An arginine on a helix of the target, a response regulatory domain-containing protein, reaches into the seam between the heavy and light chains of an antibody Fv. That Fv is the starting design.

Target sequence: MVGSRPMEILLVDDSRGDARLVKEALREEAPLDTLHHVIDGVEAMAFLHRNGAYADKPRPDIVLLDLNMPKMDGREVLRAIKSDPSLKTIPVVTLTTSTQREDVDYCYSTGVNAFISKPVNLDDFIHTVRQFKQFWLSVATLPHPHAA

Starting Fv: VH: EVQLQESGPSLVKPSQTLSLTCSVTGDSISIYYWSWIRKFPGNKLEYMGYIGEFGRTDYHPSLKSRISITRDTSKNQYYLQLNSVTTEDTATYYCASDDSGVWGAGTTVTVSS VL: DIVLTQSPATLSVTPGDSVSLSCRASQSVDIHLHWYQQKSHESPRLLIKYLSYRVSGIPSRFSGSGSGTDFTLSINSVETEDFGMYFCQQSKENILTFGGGTKLEIK

Here is the predicted structure of the unmutated complex.
Amino acid sequence: MVGSRPMEILLVDDSRGDARLVKEALREEAPLDTLHHVIDGVEAMAFLHRNGAYADKPRPDIVLLDLNMPKMDGREVLRAIKSDPSLKTIPVVTLTTSTQREDVDYCYSTGVNAFISKPVNLDDFIHTVRQFKQFWLSVATLPHPHAA
Amino acid sequence: EVQLQESGPSLVKPSQTLSLTCSVTGDSISIYYWSWIRKFPGNKLEYMGYIGEFGRTDYHPSLKSRISITRDTSKNQYYLQLNSVTTEDTATYYCASDDSGVWGAGTTVTVSS
Amino acid sequence: DIVLTQSPATLSVTPGDSVSLSCRASQSVDIHLHWYQQKSHESPRLLIKYLSYRVSGIPSRFSGSGSGTDFTLSINSVETEDFGMYFCQQSKENILTFGGGTKLEIK
Repeated sequence: MVGSRPMEILLVDDSRGDARLVKEALREEAPLDTLHHVIDGVEAMAFLHRNGAYADKPRPDIVLLDLNMPKMDGREVLRAIKSDPSLKTIPVVTLTTSTQREDVDYCYSTGVNAFISKPVNLDDFIHTVRQFKQFWLSVATLPHPHAA
Repeated sequence: EVQLQESGPSLVKPSQTLSLTCSVTGDSISIYYWSWIRKFPGNKLEYMGYIGEFGRTDYHPSLKSRISITRDTSKNQYYLQLNSVTTEDTATYYCASDDSGVWGAGTTVTVSS
Repeated sequence: DIVLTQSPATLSVTPGDSVSLSCRASQSVDIHLHWYQQKSHESPRLLIKYLSYRVSGIPSRFSGSGSGTDFTLSINSVETEDFGMYFCQQSKENILTFGGGTKLEIK
């Protein structure tokens, strides 16, 4: 299995409830991975640039991104990441309530690495997060983050 | 196997500040969400607030003007400070891991002269 | 603010009876509804998470059901160790709320 090193995941989602589900699904396997949760796009960008309270936080290996959020929504976060030379190599995968074709087309044209819609029931949600983990954190080889 | 333990005074005078400590083992408080919850005489539970990722806090609207939740990640402890207490703040105070649903044993705090 | 209303407030039963405890939310909490038990002089213990997912170590006589705004905790064949308080809790919003509780007591 390639890429078995501990991973740093940034979850950008305004829902503590959904973030708790993601953590639950990831926790059931015995990974060394760390899930960092920020609640909007402003916090996401501060985390990625290591500003303020995030100065000592690691560069994430991957971003799991909700689109519909207050302040700075996920579409804006995606664009900001993919247009910044220092950030654009970080894989971005959506996990969003949107099922709209317009959002899918926009995200891929902007450079998203995968578009995943949130399932509406518990079993499907858990299964989806486990599939995300299996592919992106175990099968795929991701860029190694540099120490700050 | 996360475990939480509350500590602090059992008696506080009106108008003073209630200060409690939660000591956590089995998980790091630098991730996930960690809360304070109180149970009034009569069995009503009130979620007071939390501290979570990166020290982010939020509080019950009725407490916002007088509550503070802080942490010391090097000691793996987080703290409750409730200012200007009255007899209506008499309760059993619990710290809890929101993500695992595990609670401390609770500490009963009486506010009286 | 999501208000959780539990009924009945008290339920007096004989061991062996099967019971249902109701929790109603003032607005949809989707799947973010959990059940806690608190026995006398103990801290609350999580029984059921996310509507119906029983926590490891919880007896199979406990089950949860419901959707959206109406939720039920069922106890099939109550045992003497089950007497105590039962609370529902929502985690849809970032400030969590609890129901007023149902006291399960011996008849």

Residues are numbered sequentially along each chain, not by an antibody convention. All structures and binding changes here come from computation, and none is measured.

The arginine is target R16, and its helix continues through R20, L21, K23 and E24. The heavy chain also reaches a target strand around H37, while the light chain covers target L122 on another helix.

The first mutant is heavy Y50→F, in CDR-H2, where the tyrosine lies against target R16. Introduced into the binder, the swap gives a predicted affinity below that of the starting design, and it is dropped. The mutant has no reliable modelled placement, so its contacts cannot be read. Phenylalanine lacks only the hydroxyl, which suggests that this polar group matters near the arginine, although no hydrogen bond from it to the target is seen.

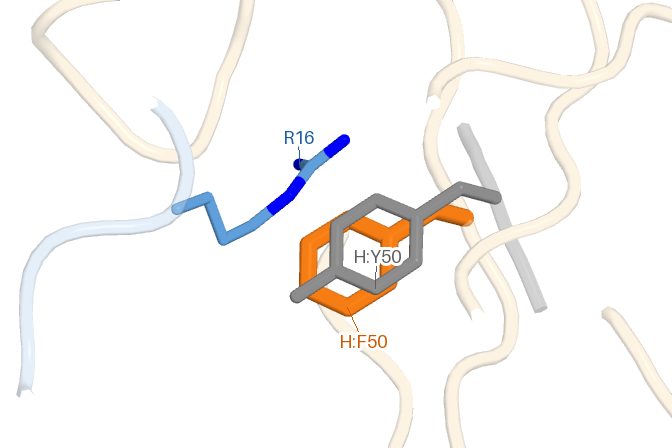
Heavy Y50→F beside target R16, with the old side chain in gray, the new one in orange and the target residue in blue. In every panel, a dashed line is a polar contact in that particular model; the discussion ignores those that don't recur across predictions.

Heavy Y32→P replaces a CDR-H1 tyrosine that rests on target K23. Against the best design so far, still the start, predicted binding is weaker, and the tyrosine stays. Proline only grazes K23, and the salt bridge from heavy E53 to that lysine disappears. A small ring probably cannot cover the lysine's long hydrocarbon stem, and proline may also constrain the loop.

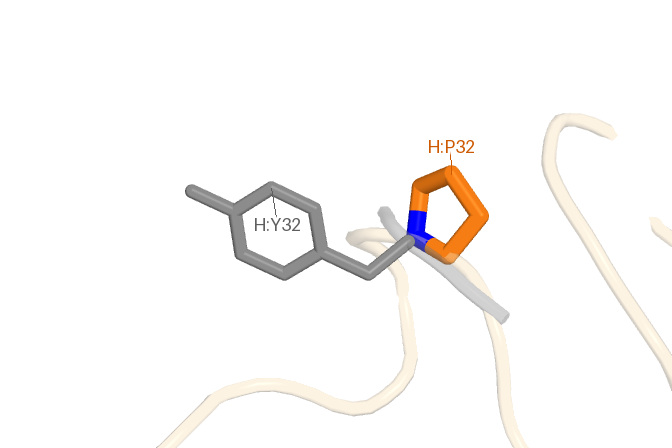
Heavy Y32→P, with the old binder laid onto the new pose and no target residue near enough to draw.

Light Y50→R changes a CDR-L2 tyrosine that contacts target R20, L21 and L122. The computed outcome is strongly negative for binding, and the swap is discarded. No dependable pose emerges. A plausible reason is that a flexible cation makes a poor cover for leucines, particularly with the positive R20 alongside.

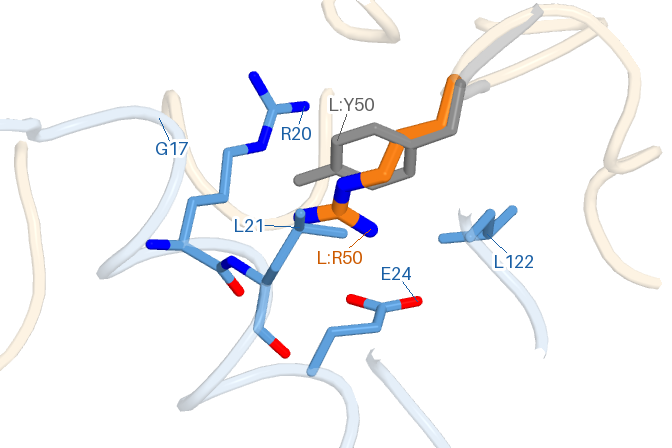
Light Y50→R overlaid on the earlier pose, with target G17, R20, L21, E24 and L122.

Next is heavy Y33→R/E53→H/F54→Y. Heavy Y33 leans on target R16 and hydrogen-bonds to target H37, heavy E53 pairs with target K23 and touches H37, and heavy F54 nestles among target V38, F47, Y54 and K57. With these swaps, predicted affinity falls sharply, and none is kept. The complex is too uncertain to inspect. The mutant puts a positive charge near R16, removes an acid and adds a hydroxyl in a largely hydrophobic pocket; any of these could be responsible.

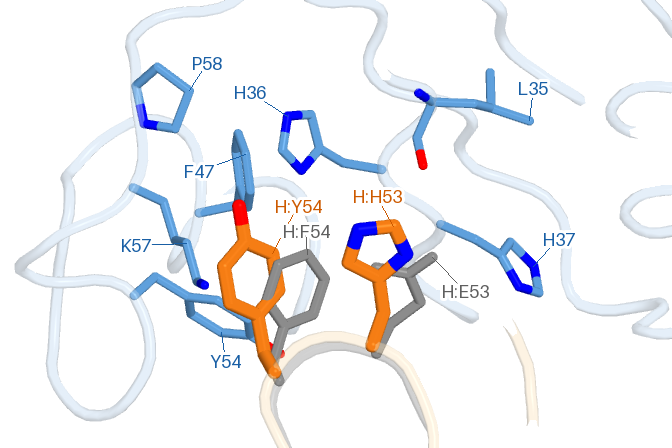
Heavy F54→Y and E53→H overlaid on the earlier pose, with target L35, H36, H37, F47, Y54, K57 and P58.

Heavy Y32→W returns to the tyrosine on target K23. The swap gives a greatly improved predicted affinity, and this mutant becomes the best design so far. Tryptophan keeps K23 and also reaches target A19, L35 and H37, spanning helix and strand. Nearby, the heavy S30 backbone bonds to target K57, heavy I31 meets target T34, and heavy E53 gives up K23 while gaining a hydrogen bond to target H36. The heavy D98 backbone loses its bond to target R20. Together with the proline result, this suggests a space that rewards a broad aromatic face.

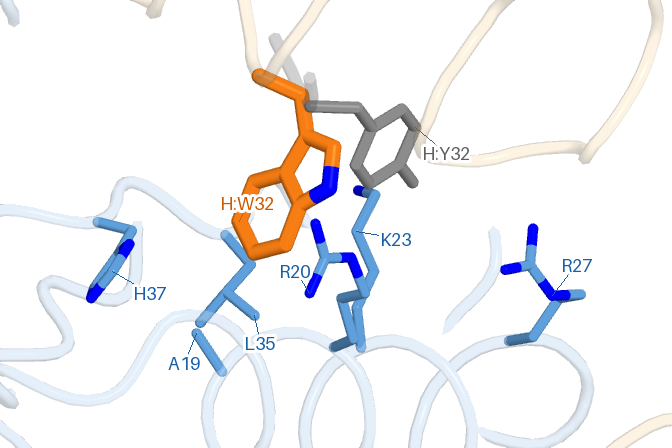
Heavy Y32→W among target A19, R20, K23, R27, L35 and H37.

Light Y53→Q alters a CDR-L2 tyrosine that now touches target L122 and hydrogen-bonds to target D123. Versus the best design so far, predicted binding is about equivalent, and the swap is not taken up. Glutamine loses both interactions and just brushes target E24. The tyrosine's contacts apparently contribute little, perhaps because they lie at the rim of the site.

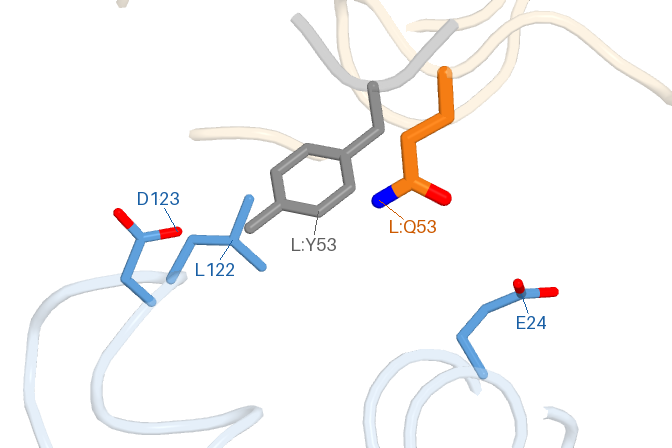
Light Y53→Q with target E24, L122 and D123.

Heavy D99→L removes a CDR-H3 aspartate that forms salt bridges with target K23 and R27. The computed outcome is essentially flat for binding, so the aspartate remains. Leucine settles against target R16 and R20 instead, and the light chain shifts, gaining contacts around target D14, G17 and D18 while losing some at L21 and E24. The new contacts may offset the lost ones, or the salt bridges may be worth little, as is common for charges exposed to water.

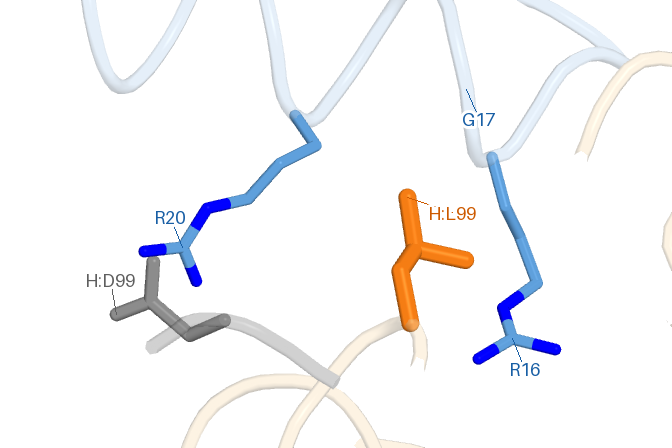
Heavy D99→L, with the old binder laid onto the new pose, beside target R16, G17 and R20.

Heavy Y33→I/heavy Y50→I/light Y50→R changes both heavy tyrosines that flank target R16, along with the light tyrosine now lying over target L21, E24 and L122. Predicted affinity drops steeply, and the mutant is set aside. It yields no trustworthy pose. Light Y50→R already carried a large penalty alone, so this result says little about either isoleucine.

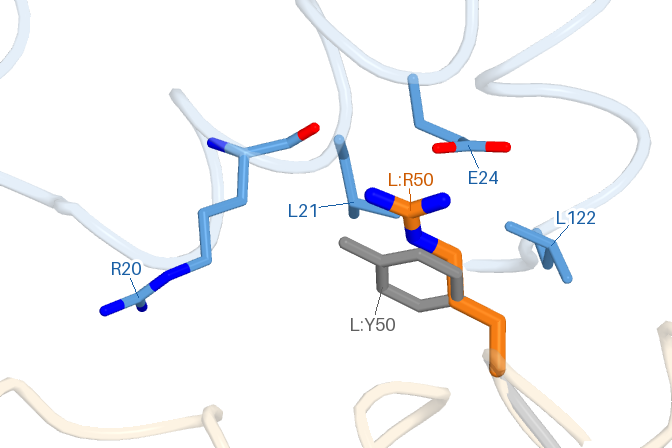
Light Y50→R from the combined mutant, overlaid on the earlier pose with target R20, L21, E24 and L122.

Light S91→K is in CDR-L3, where the serine touches target R20 and bonds to it through the backbone. The swap leaves predicted affinity roughly conserved and is not adopted. Lysine retains both interactions while bringing its positive charge close to the arginine. The backbone bond does not need a particular side chain, which may explain the tolerance, and a flexible lysine can plausibly limit the repulsion.

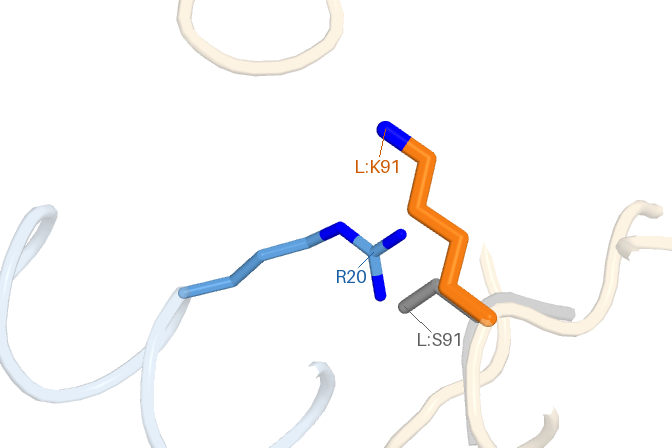
Light S91→K next to target R20.

The next mutant is heavy Y33→D/heavy R56→K/light I31→G. Heavy Y33 contacts target R16 and H37. Heavy R56, in CDR-H2, touches target I39 and pairs with target E43, but also sits near the like-charged target K71. Light I31, in CDR-L1, lies on target L21 and L122. Against the best design so far, predicted binding is weaker, and all the swaps are dropped. The aspartate forms a salt bridge with R16 but loses H37, the lysine keeps only I39, and glycine scarcely reaches L122. Heavy E53 also loses its pairing with target K57. The new charge pair seems not to repay the lost contacts, though the swaps cannot be separated.

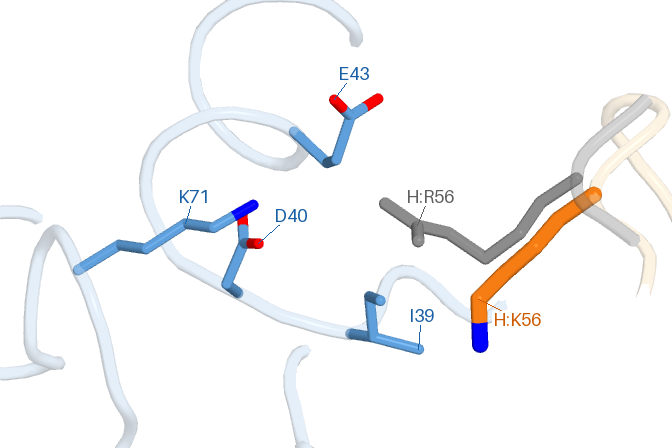
Heavy R56→K with target I39, D40, E43 and K71.

Heavy R56→N changes only that arginine, with its contacts at target I39 and E43 and its proximity to target K71. The computed outcome is positive for binding, and the swap joins heavy W32 in the best design so far. Asparagine makes no lasting contact with the target. Elsewhere, the heavy D98 and D99 backbones bond to target R20 and light H32 meets target D18, while heavy S30, I31 and E53 each give up a contact. Removing a long cation near K71 may ease repulsion and let the Fv settle onto the helix, but the reason remains uncertain.

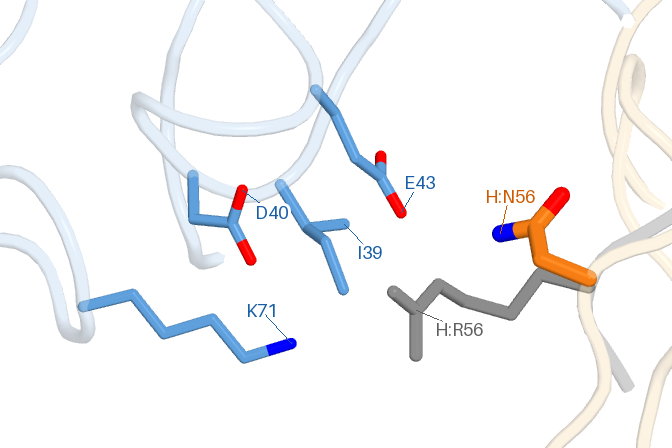
Heavy R56→N with target I39, D40, E43 and K71.

Heavy G101→D adds a side chain to a CDR-H3 glycine that only skims target R20. With it, predicted affinity falls, and the glycine is retained. The aspartate pairs with target R27 but also approaches the negative target E24. Some peripheral heavy contacts return, while the bonds from heavy Y47 to target R16 and from the heavy D99 backbone to R20 vanish. Repulsion and a shifted pose probably outweigh the new salt bridge.

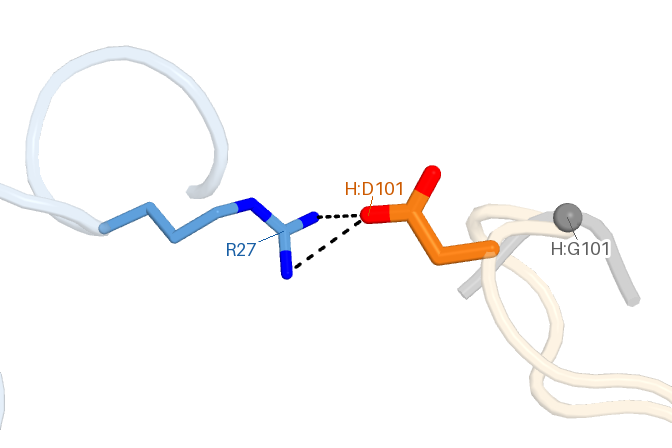
Heavy G101→D beside target R27.

Heavy Y33→S changes, by itself, the CDR-H1 tyrosine that lies against target R16 and hydrogen-bonds to target H37. The swap severely compromises predicted affinity and is discarded. Serine hardly reaches R16 and loses H37, and the salt bridge from heavy E53 to target K57 goes too. A hydroxyl alone appears insufficient: the ring probably both supports the arginine and carries the hydroxyl out to the histidine. Every combination that replaced this tyrosine also lost ground, which fits that reading.

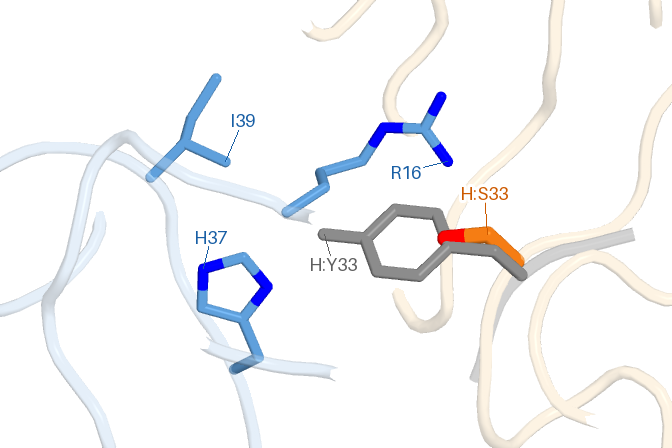
Heavy Y33→S with target R16, H37 and I39.

Light Y50→L revisits the tyrosine that now touches target R20, L21 and L122 and hydrogen-bonds to the target backbone at G17 and L21. Versus the best design so far, predicted binding is weaker, so the tyrosine stays. Leucine contacts L21 and target E24 but loses R20, L122 and the backbone bonds, and heavy Y47 lets go of target R16. The penalty is milder than the earlier one for arginine, suggesting that hydrophobicity supplies part of what is needed and the tyrosine's reach and hydroxyl supply more.

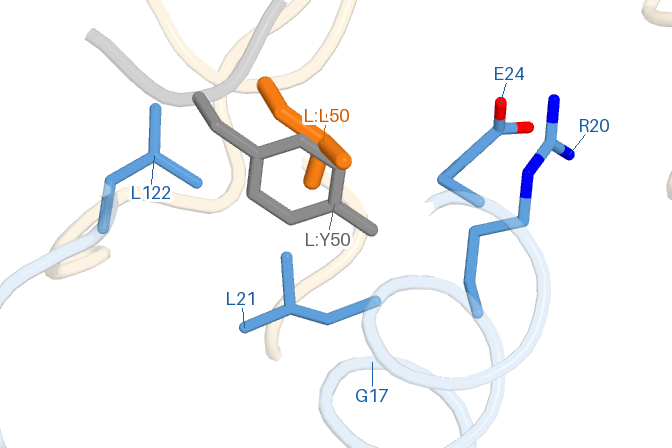
Light Y50→L with target G17, R20, L21, E24 and L122.

Heavy D99→A trims the aspartate that pairs with target K23 and R27 and bonds through its backbone to target R20. The computed outcome is about flat for binding, and the swap is not carried forward. Alanine makes only glancing contact with target R20, K23, E24 and R27. Since neither leucine nor alanine carries a clear penalty, these salt bridges probably offer little net benefit.

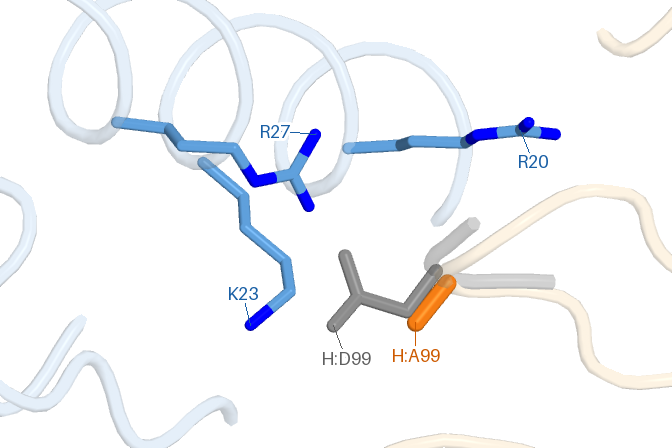
Heavy D99→A with target R20, K23 and R27.

Heavy I31→S/light I31→F/light N94→D touches both chains. Heavy I31, in CDR-H1, has no persistent target contact at this point, and light I31 lies on target L21 and L122. Light N94, in CDR-L3, touches target R16 and hydrogen-bonds to the target backbone at D14 and R16. With these swaps, predicted affinity rises, and all are kept. The serine stays clear of the target, phenylalanine adds target N121 to the leucine contacts, and the aspartate forms a salt bridge with R16 while keeping a backbone bond. Heavy D98 now pairs with target R20, though the D98 and D99 backbone bonds to it are lost. Fuller hydrophobic coverage and an acid beside R16 are both plausible contributors, but no swap is tested alone.

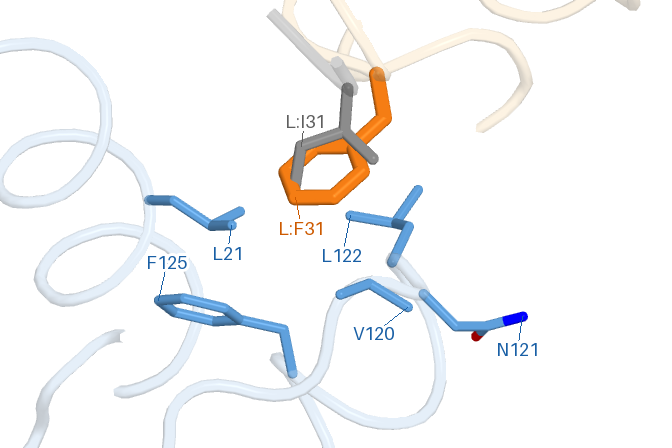
Light I31→F among target L21, V120, N121, L122 and F125.

That mutant is the best design overall, carrying heavy I31→S/Y32→W/R56→N and light I31→F/N94→D. It is predicted to bind far better than the start, and its interface is modelled with confidence.

Final Fv: VH: EVQLQESGPSLVKPSQTLSLTCSVTGDSISSWYWSWIRKFPGNKLEYMGYIGEFGNTDYHPSLKSRISITRDTSKNQYYLQLNSVTTEDTATYYCASDDSGVWGAGTTVTVSS VL: DIVLTQSPATLSVTPGDSVSLSCRASQSVDFHLHWYQQKSHESPRLLIKYLSYRVSGIPSRFSGSGSGTDFTLSINSVETEDFGMYFCQQSKEDILTFGGGTKLEIK

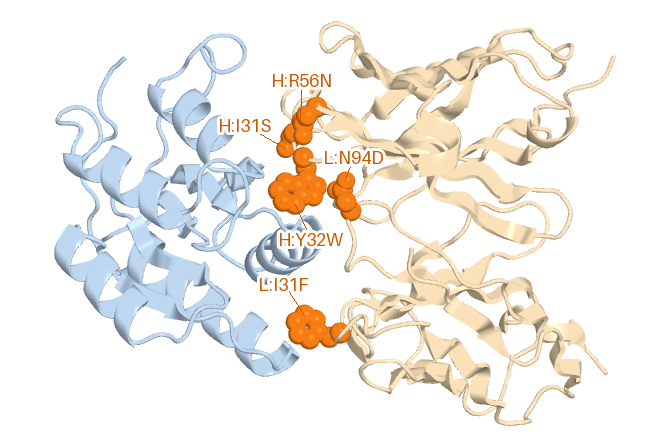
The final complex, with the target in pale blue, the binder in pale orange and the side chains that differ from the start as orange spheres.

For this target, the predictions favor surrounding R16 with tyrosines at heavy 33 and 50. Heavy Y47 and acids at heavy 98 and light 94 complete that enclosure, though their separate contributions are untested. Heavy 32 does best with tryptophan, spanning target A19, K23, L35 and H37. The target L21 and L122 patch favors tyrosine at light 50 and accommodates phenylalanine at light 31. Heavy F54 occupies the pocket by target V38 and F47, but is never varied alone.

Heavy 56 fares better as a short, neutral asparagine than as arginine, while heavy 99, light 53 and light 91 tolerate the swaps tried. The predictions argue against shrinking the central aromatics, removing the hydroxyl at heavy 50, placing a cation at light 50, or adding an acid at heavy 101 near target E24. Aromatic coverage appears a more dependable guide here than the presence of a salt bridge.